# Antibody variants against a Bacteroidaceae relaxase domain

A lysine at the end of a helix, one turn beyond a histidine, marks this site on a relaxase/mobilization nuclease domain-containing protein from Bacteroidaceae. The binder is an antibody Fv, numbered sequentially along each chain. All structures and effects on binding here are a model's predictions, and none has been measured.

Target: MIATILPGSSNFHAVGYNEHKVSKGVARLIEIQNFGSLGTFHKPTPSELVGYLQKYSSQNSRIRKPQFHVAISCKGHDMSEEELLDFAHQYLKEMGYGESGQPLLVYSHYDTENTHLHIITSRVAPDWKSHSTLPLLATQDLPTFL

Starting design: VH: QVQLQESGAEVMKPGASVKISCKATGYTFINYMLEWMKQRPGGGLEYIGEIVIFRNKNYYNEKFKGKATFTADTSSNTAYMQLSSLTSEDSAVYYCARDSEYDYYWGQGTTLTVSS VL: DIELTQSPATLSVTPGDSVSLSCRASQSDSISVHWYQQKSHEPPRLLIKYNEFLESGIPSRFSGSGSGTDFTLSINSVETEDFGMYFCGQYQTDLRTFGGGTKLEIK

The landmark lysine is target Lys24, and its helix also presents His13, Tyr17 and His20. Binder residues are always labelled heavy or light; unlabelled residues belong to the target. Each variant is compared with the parent sequence, the best design up to that point.

## 1. Heavy 54 and light 30

Mutating heavy phenylalanine 54 to isoleucine and light serine 30 to valine greatly improves predicted affinity. Heavy Ile54, in CDR-H2, keeps the ring's packing on Asp111 and Thr112 but gives up Glu113. Light Val30 loses the serine's contacts with Ser47 and Val50. Elsewhere, light Ile31 gains Val50 and light Tyr91 hydrogen bonds to His20, so the benefit may be indirect. Both mutations enter the parent sequence.

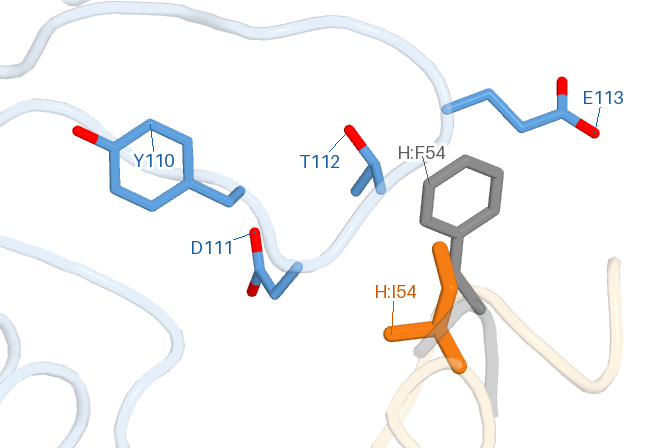
Heavy phenylalanine 54 to isoleucine beside Asp111, Thr112 and Glu113, with the old side chain gray, the new one orange and target residues blue. Throughout, dashed lines are the polar contacts of just the one model drawn; only those that persist from model to model count as bonds in the text.

## 2. Heavy 102 and light 53

For heavy tyrosine 102 to glutamate with light phenylalanine 53 to aspartate, the model expects binding to fall. In CDR-H3, the tyrosine packs against Pro7 and His13 and hydrogen bonds to His13; glutamate retains only Pro7. Light Asp53 trades packing on Pro7 for a salt bridge to Lys65, which apparently cannot make up for the two lost rings.

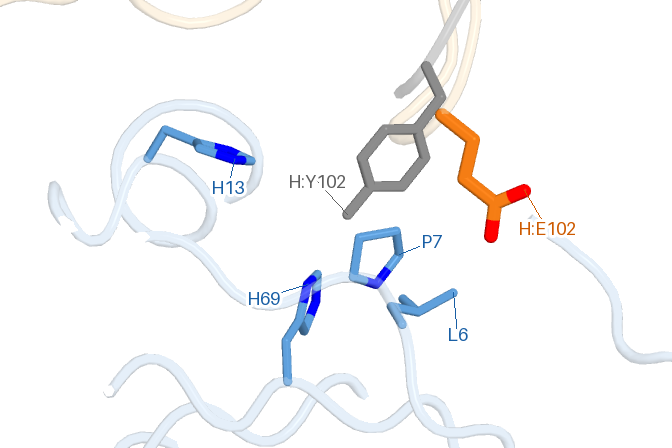
Heavy tyrosine 102 to glutamate, with Leu6, Pro7, His13 and His69.

## 3. Heavy 54 and light 50

Heavy isoleucine 54 to valine with light tyrosine 50 to arginine is predicted to be strongly affinity-reducing. Heavy Val54 keeps Asp111 and Thr112 and adds Glu113. Light Arg50, in CDR-L2, still packs on His13 but loses its backbone hydrogen bond to Asn11. It bonds to His13 while heavy Tyr102 stops doing so, suggesting that the arginine displaces a useful partner.

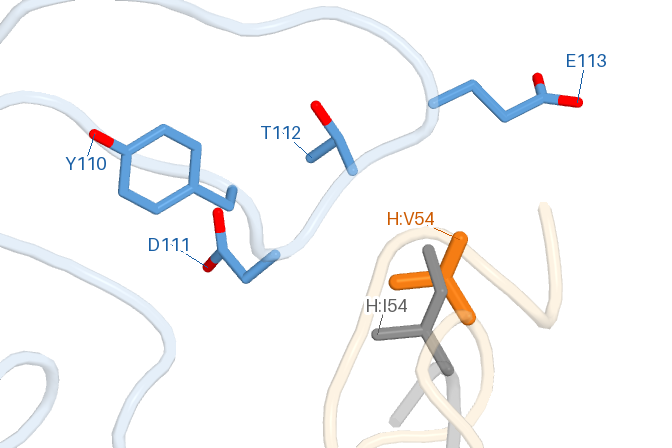
Heavy isoleucine 54 to valine, with Tyr110, Asp111, Thr112 and Glu113.

## 4. Heavy 31 and light 93

Mutating heavy asparagine 31 to histidine and light threonine 93 to leucine improves predicted affinity. Heavy His31, in CDR-H1, preserves packing on Thr112 and adds a hydrogen bond to Glu113, whose carboxylate is a natural acceptor. Light Thr93 only grazes His20, and leucine has no lasting contact. Heavy Arg55 also moves its hydrogen bond from the backbone of Tyr110 to that of Lys24. Both mutations join the parent sequence, their separate contributions unknown.

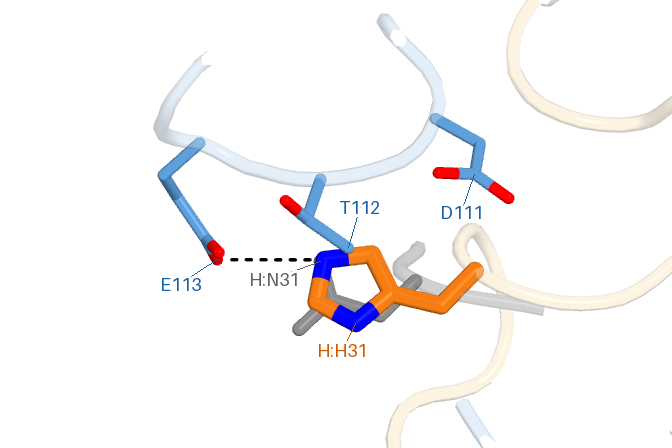
Heavy asparagine 31 to histidine, with Asp111, Thr112 and Glu113.

## 5. Heavy 102 and light 94

For heavy tyrosine 102 to aspartate with light aspartate 94 to asparagine, the model expects binding to fall sharply. The mutations remove the ring on Pro7 and His13 and neutralize the CDR-L3 carboxylate that pairs with Lys24 and hydrogen bonds to Ser23. The variant cannot be placed on the target with confidence, so its contacts are unknown.

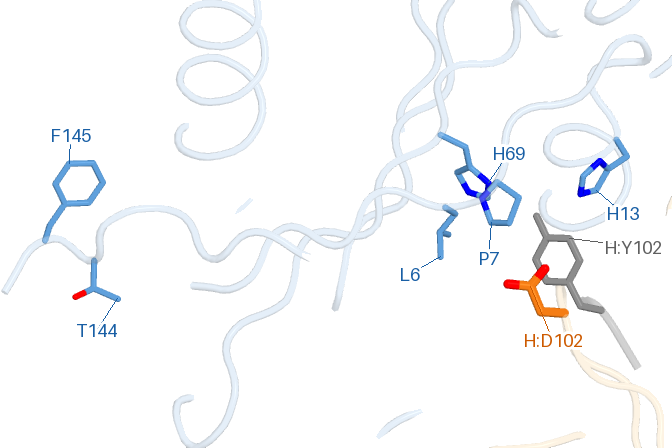
Heavy tyrosine 102 to aspartate, with Leu6, Pro7, His13 and His69.

## 6. Heavy 54 and light 50

Heavy isoleucine 54 to valine with light tyrosine 50 to tryptophan is roughly affinity-neutral in the model. Heavy Val54 only brushes Val26 and Asp111. Light Trp50 keeps the Asn11 backbone bond and His13 packing, and extends to Tyr17. Since valine is tolerated here, arginine is the likelier cause of the loss in variant 3, although the parent sequences differ. Neither mutation is carried forward.

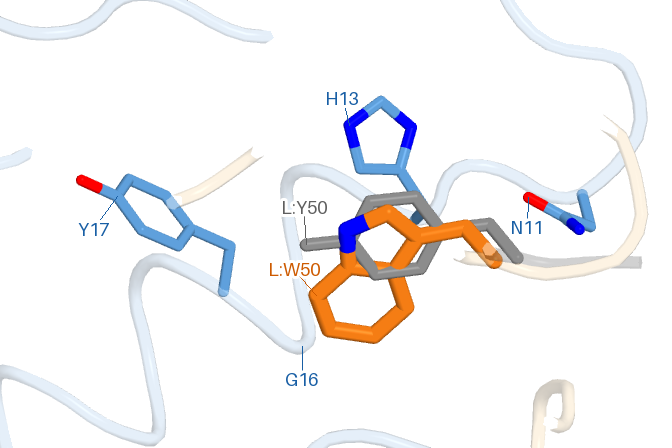
Light tyrosine 50 to tryptophan, with Asn11, His13, Gly16 and Tyr17.

## 7. Light 50 and light 91

Mutating light tyrosine 50 to threonine and light tyrosine 91 to arginine weakens predicted affinity. Light Thr50 retains the Asn11 bond and His13 packing, and light Arg91, in CDR-L3, still packs on and bonds to His20. The contacts do not explain the decline, though flat rings may fit these histidines better.

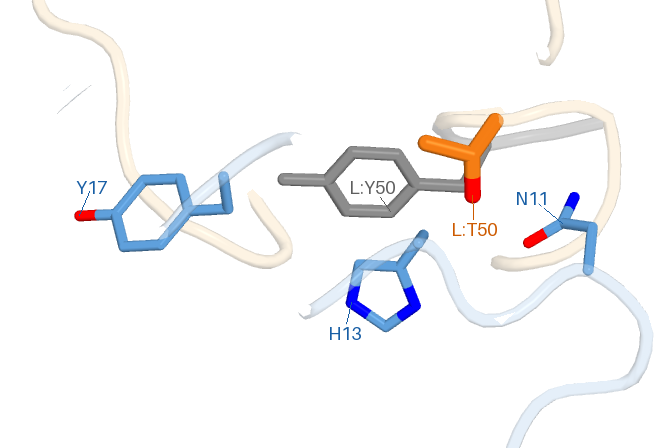
Light tyrosine 50 to threonine, with Asn11, His13 and Tyr17.

## 8. Heavy 31 and heavy 102

For heavy histidine 31 to asparagine with heavy tyrosine 102 to leucine, the model expects binding to fall. Heavy Asn31 keeps Thr112 and bonds to the backbone of Glu113 instead of its side chain. Heavy Leu102 holds Pro7 but loses His13 entirely, suggesting that hydrophobic bulk alone cannot replace a ring with a hydroxyl.

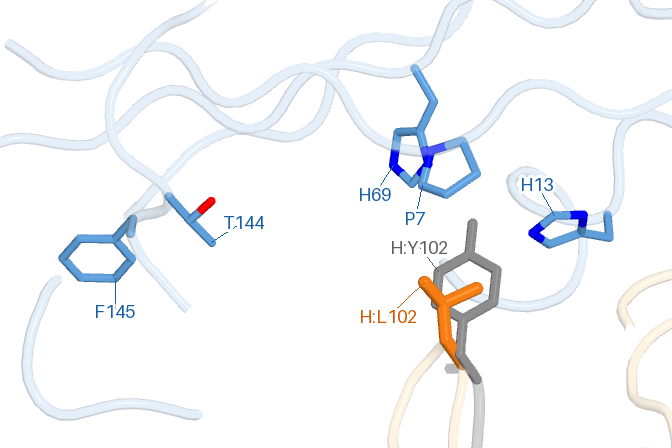
Heavy tyrosine 102 to leucine, with Pro7, His13 and His69.

## 9. Heavy 52 and light 94

Heavy valine 52 to tryptophan with light aspartate 94 to leucine is a strongly affinity-reducing change in the model. The tryptophan leaves Lys24 for Gly25, Val26 and Asp111. Light Leu94 lies against Ser23 and Lys24 but can form neither the hydrogen bond nor the salt bridge. Heavy Arg55 also loses its Lys24 backbone bond. The added packing seems a poor exchange for these polar interactions.

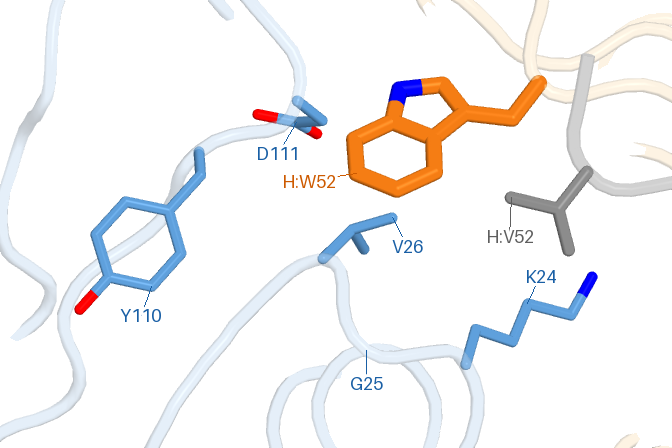
Heavy valine 52 to tryptophan, with Lys24, Gly25, Val26 and Asp111.

## 10. Heavy 31 and heavy 102

Mutating heavy histidine 31 to asparagine and heavy tyrosine 102 to aspartate greatly weakens predicted affinity. Heavy Asn31 retains only Thr112, while heavy Asp102 loses His13 and scarcely reaches Pro7. The salt bridge from heavy Glu50 to Lys24 also disappears. This variant differs from variant 8 only at heavy 102, so aspartate fares worse there than leucine, probably because a short, charged side chain covers Pro7 poorly.

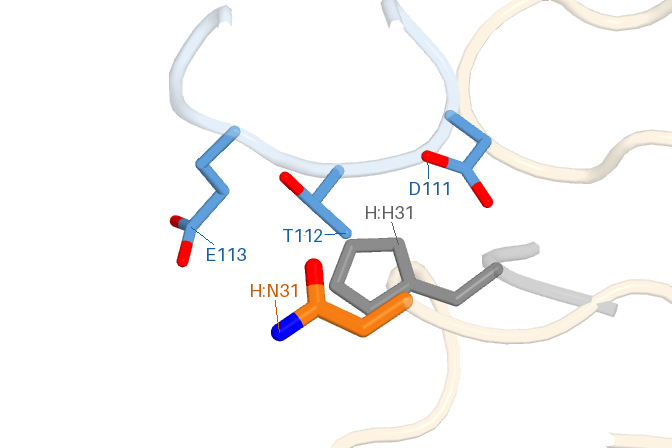
Heavy histidine 31 to asparagine, with Asp111, Thr112 and Glu113.

## 11. Heavy 100 and light 31

For heavy serine 100 to proline with light isoleucine 31 to leucine, the model expects binding to fall sharply. Proline loses the serine's faint contact with Tyr17, and light Leu31, in CDR-L1, keeps Val50 but drops Pro46. Heavy Tyr102 comes off Pro7, and the heavy Glu50 salt bridge is lost. Proline's constrained backbone may reshape CDR-H3, but either mutation could be responsible.

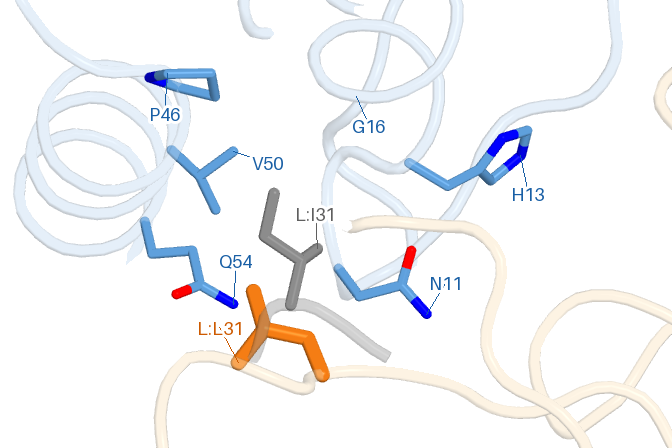
Light isoleucine 31 to leucine, with Asn11, His13, Pro46 and Val50.

## 12. Heavy 31 and heavy 33

Heavy histidine 31 to asparagine with heavy methionine 33 to phenylalanine is predicted to be about affinity-neutral. Heavy Asn31 keeps Thr112 without the Glu113 bond, and heavy Phe33 stays on Lys24 while exchanging His20 for Val26. Unless phenylalanine offsets a loss, heavy His31 matters little, which points to heavy 102 in variants 8 and 10. The parent sequence stays.

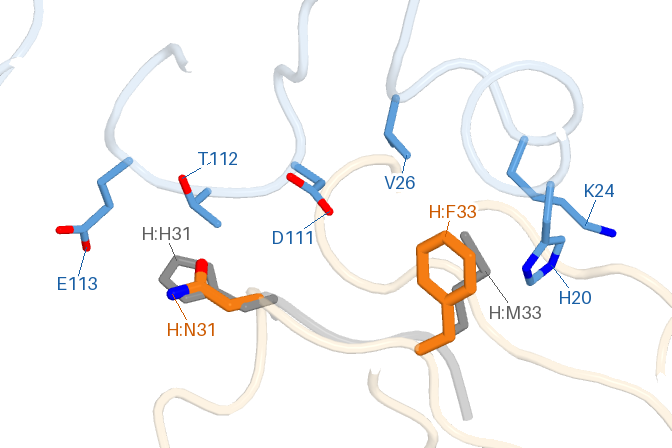
Heavy methionine 33 to phenylalanine and heavy histidine 31 to asparagine, with His20, Lys24, Val26, Thr112 and Glu113.

## 13. Heavy 59 and light 91

Mutating heavy tyrosine 59 to asparagine and light tyrosine 91 to glutamine weakens predicted affinity. The heavy tyrosine packs against Lys24, which asparagine hardly reaches, and heavy Arg55 loses its bond to that lysine's backbone. Light Gln91 preserves both the packing and the bond with His20. Poorer coverage of Lys24 is a plausible cause, though the light ring may also matter.

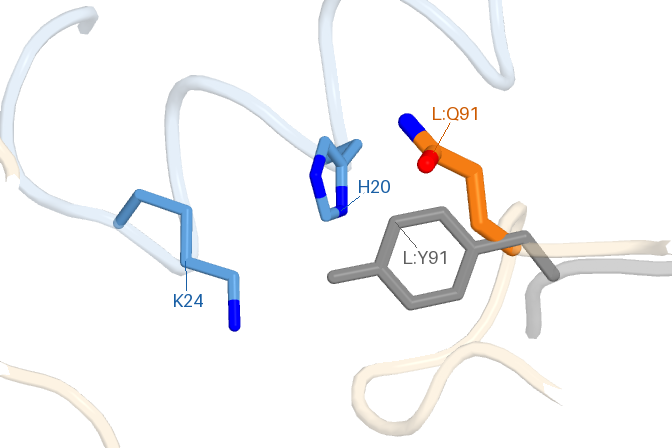
Light tyrosine 91 to glutamine, with His20 and Lys24.

## 14. Heavy 55 and light 94

For heavy arginine 55 to tryptophan with light aspartate 94 to alanine, the model expects binding to fall steeply. The arginine bonds to the Lys24 backbone and packs on Gly25 and Val26; tryptophan instead packs on Tyr110 and bonds to its backbone. Light Ala94 makes no stable contact. Lys24 thus loses polar partners from both chains, a likely reason for the drop.

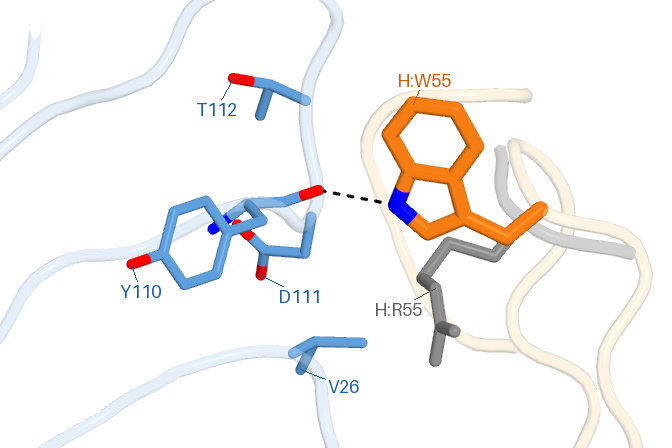
Heavy arginine 55 to tryptophan, the old binder overlaid on the new pose, with Val26, Tyr110, Asp111 and Thr112.

## 15. Light 31 and light 50

Light isoleucine 31 to asparagine with light tyrosine 50 to glutamine is predicted to be strongly affinity-reducing. Light Asn31 abandons the nonpolar Pro46 and Val50 for a backbone bond to Asn11. Light Gln50 loses its own Asn11 bond, keeps its His13 packing and bonds to His13 as heavy Tyr102 lets go. This echoes the arginine variant, and the lost hydrophobic packing may add to the cost.

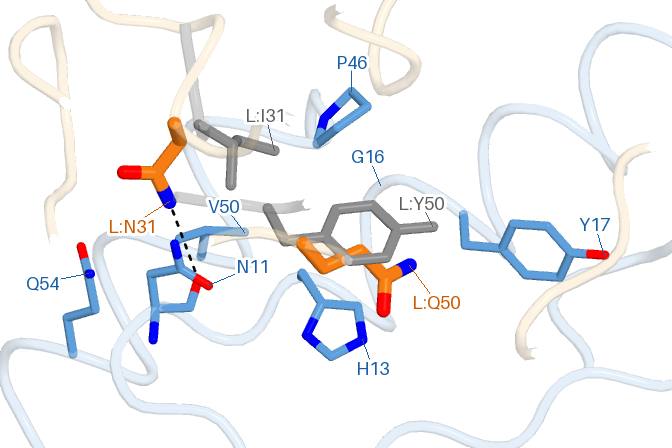
Light isoleucine 31 to asparagine and light tyrosine 50 to glutamine, with Asn11, His13, Pro46 and Val50.

## What the target wants

The best design is variant 4, carrying heavy His31 and Ile54 with light Val30 and Leu93. It is predicted to bind far better than the starting design, through a confidently modelled interface.

Final design: VH: QVQLQESGAEVMKPGASVKISCKATGYTFIHYMLEWMKQRPGGGLEYIGEIVIIRNKNYYNEKFKGKATFTADTSSNTAYMQLSSLTSEDSAVYYCARDSEYDYYWGQGTTLTVSS VL: DIELTQSPATLSVTPGDSVSLSCRASQSDVISVHWYQQKSHEPPRLLIKYNEFLESGIPSRFSGSGSGTDFTLSINSVETEDFGMYFCGQYQLDLRTFGGGTKLEIK

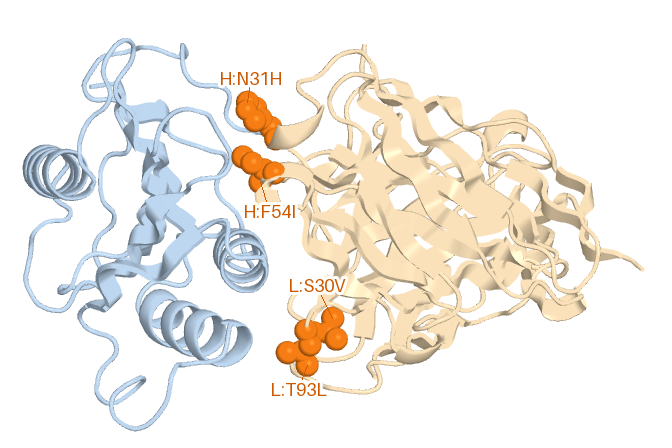
The whole final complex, with the target pale blue, the binder pale orange and side chains that differ from the start as orange spheres.

Every variant pairs two mutations, so preferences at single positions are mostly inferred. The predictions favor enclosing Lys24, with acids at light 94 and heavy 50 for its charge, heavy Arg55 for its backbone, and heavy Met33, Val52 and Tyr59 packed around it. They favor rings at the histidines: tyrosine at heavy 102 for His13 and Pro7, tyrosine or tryptophan at light 50, and tyrosine at light 91 for His20. Isoleucine at light 31 suits Pro46 and Val50. There appears to be more latitude at heavy 31, 33 and 54, where asparagine, phenylalanine and valine respectively occur in neutral variants.

The predictions argue against acids or leucine at heavy 102, removing the charge at light 94, and long polar side chains at light 50 that compete for His13. Tryptophan at heavy 52 or 55 and proline at heavy 100 also warrant caution, though each appears only alongside another suspect mutation.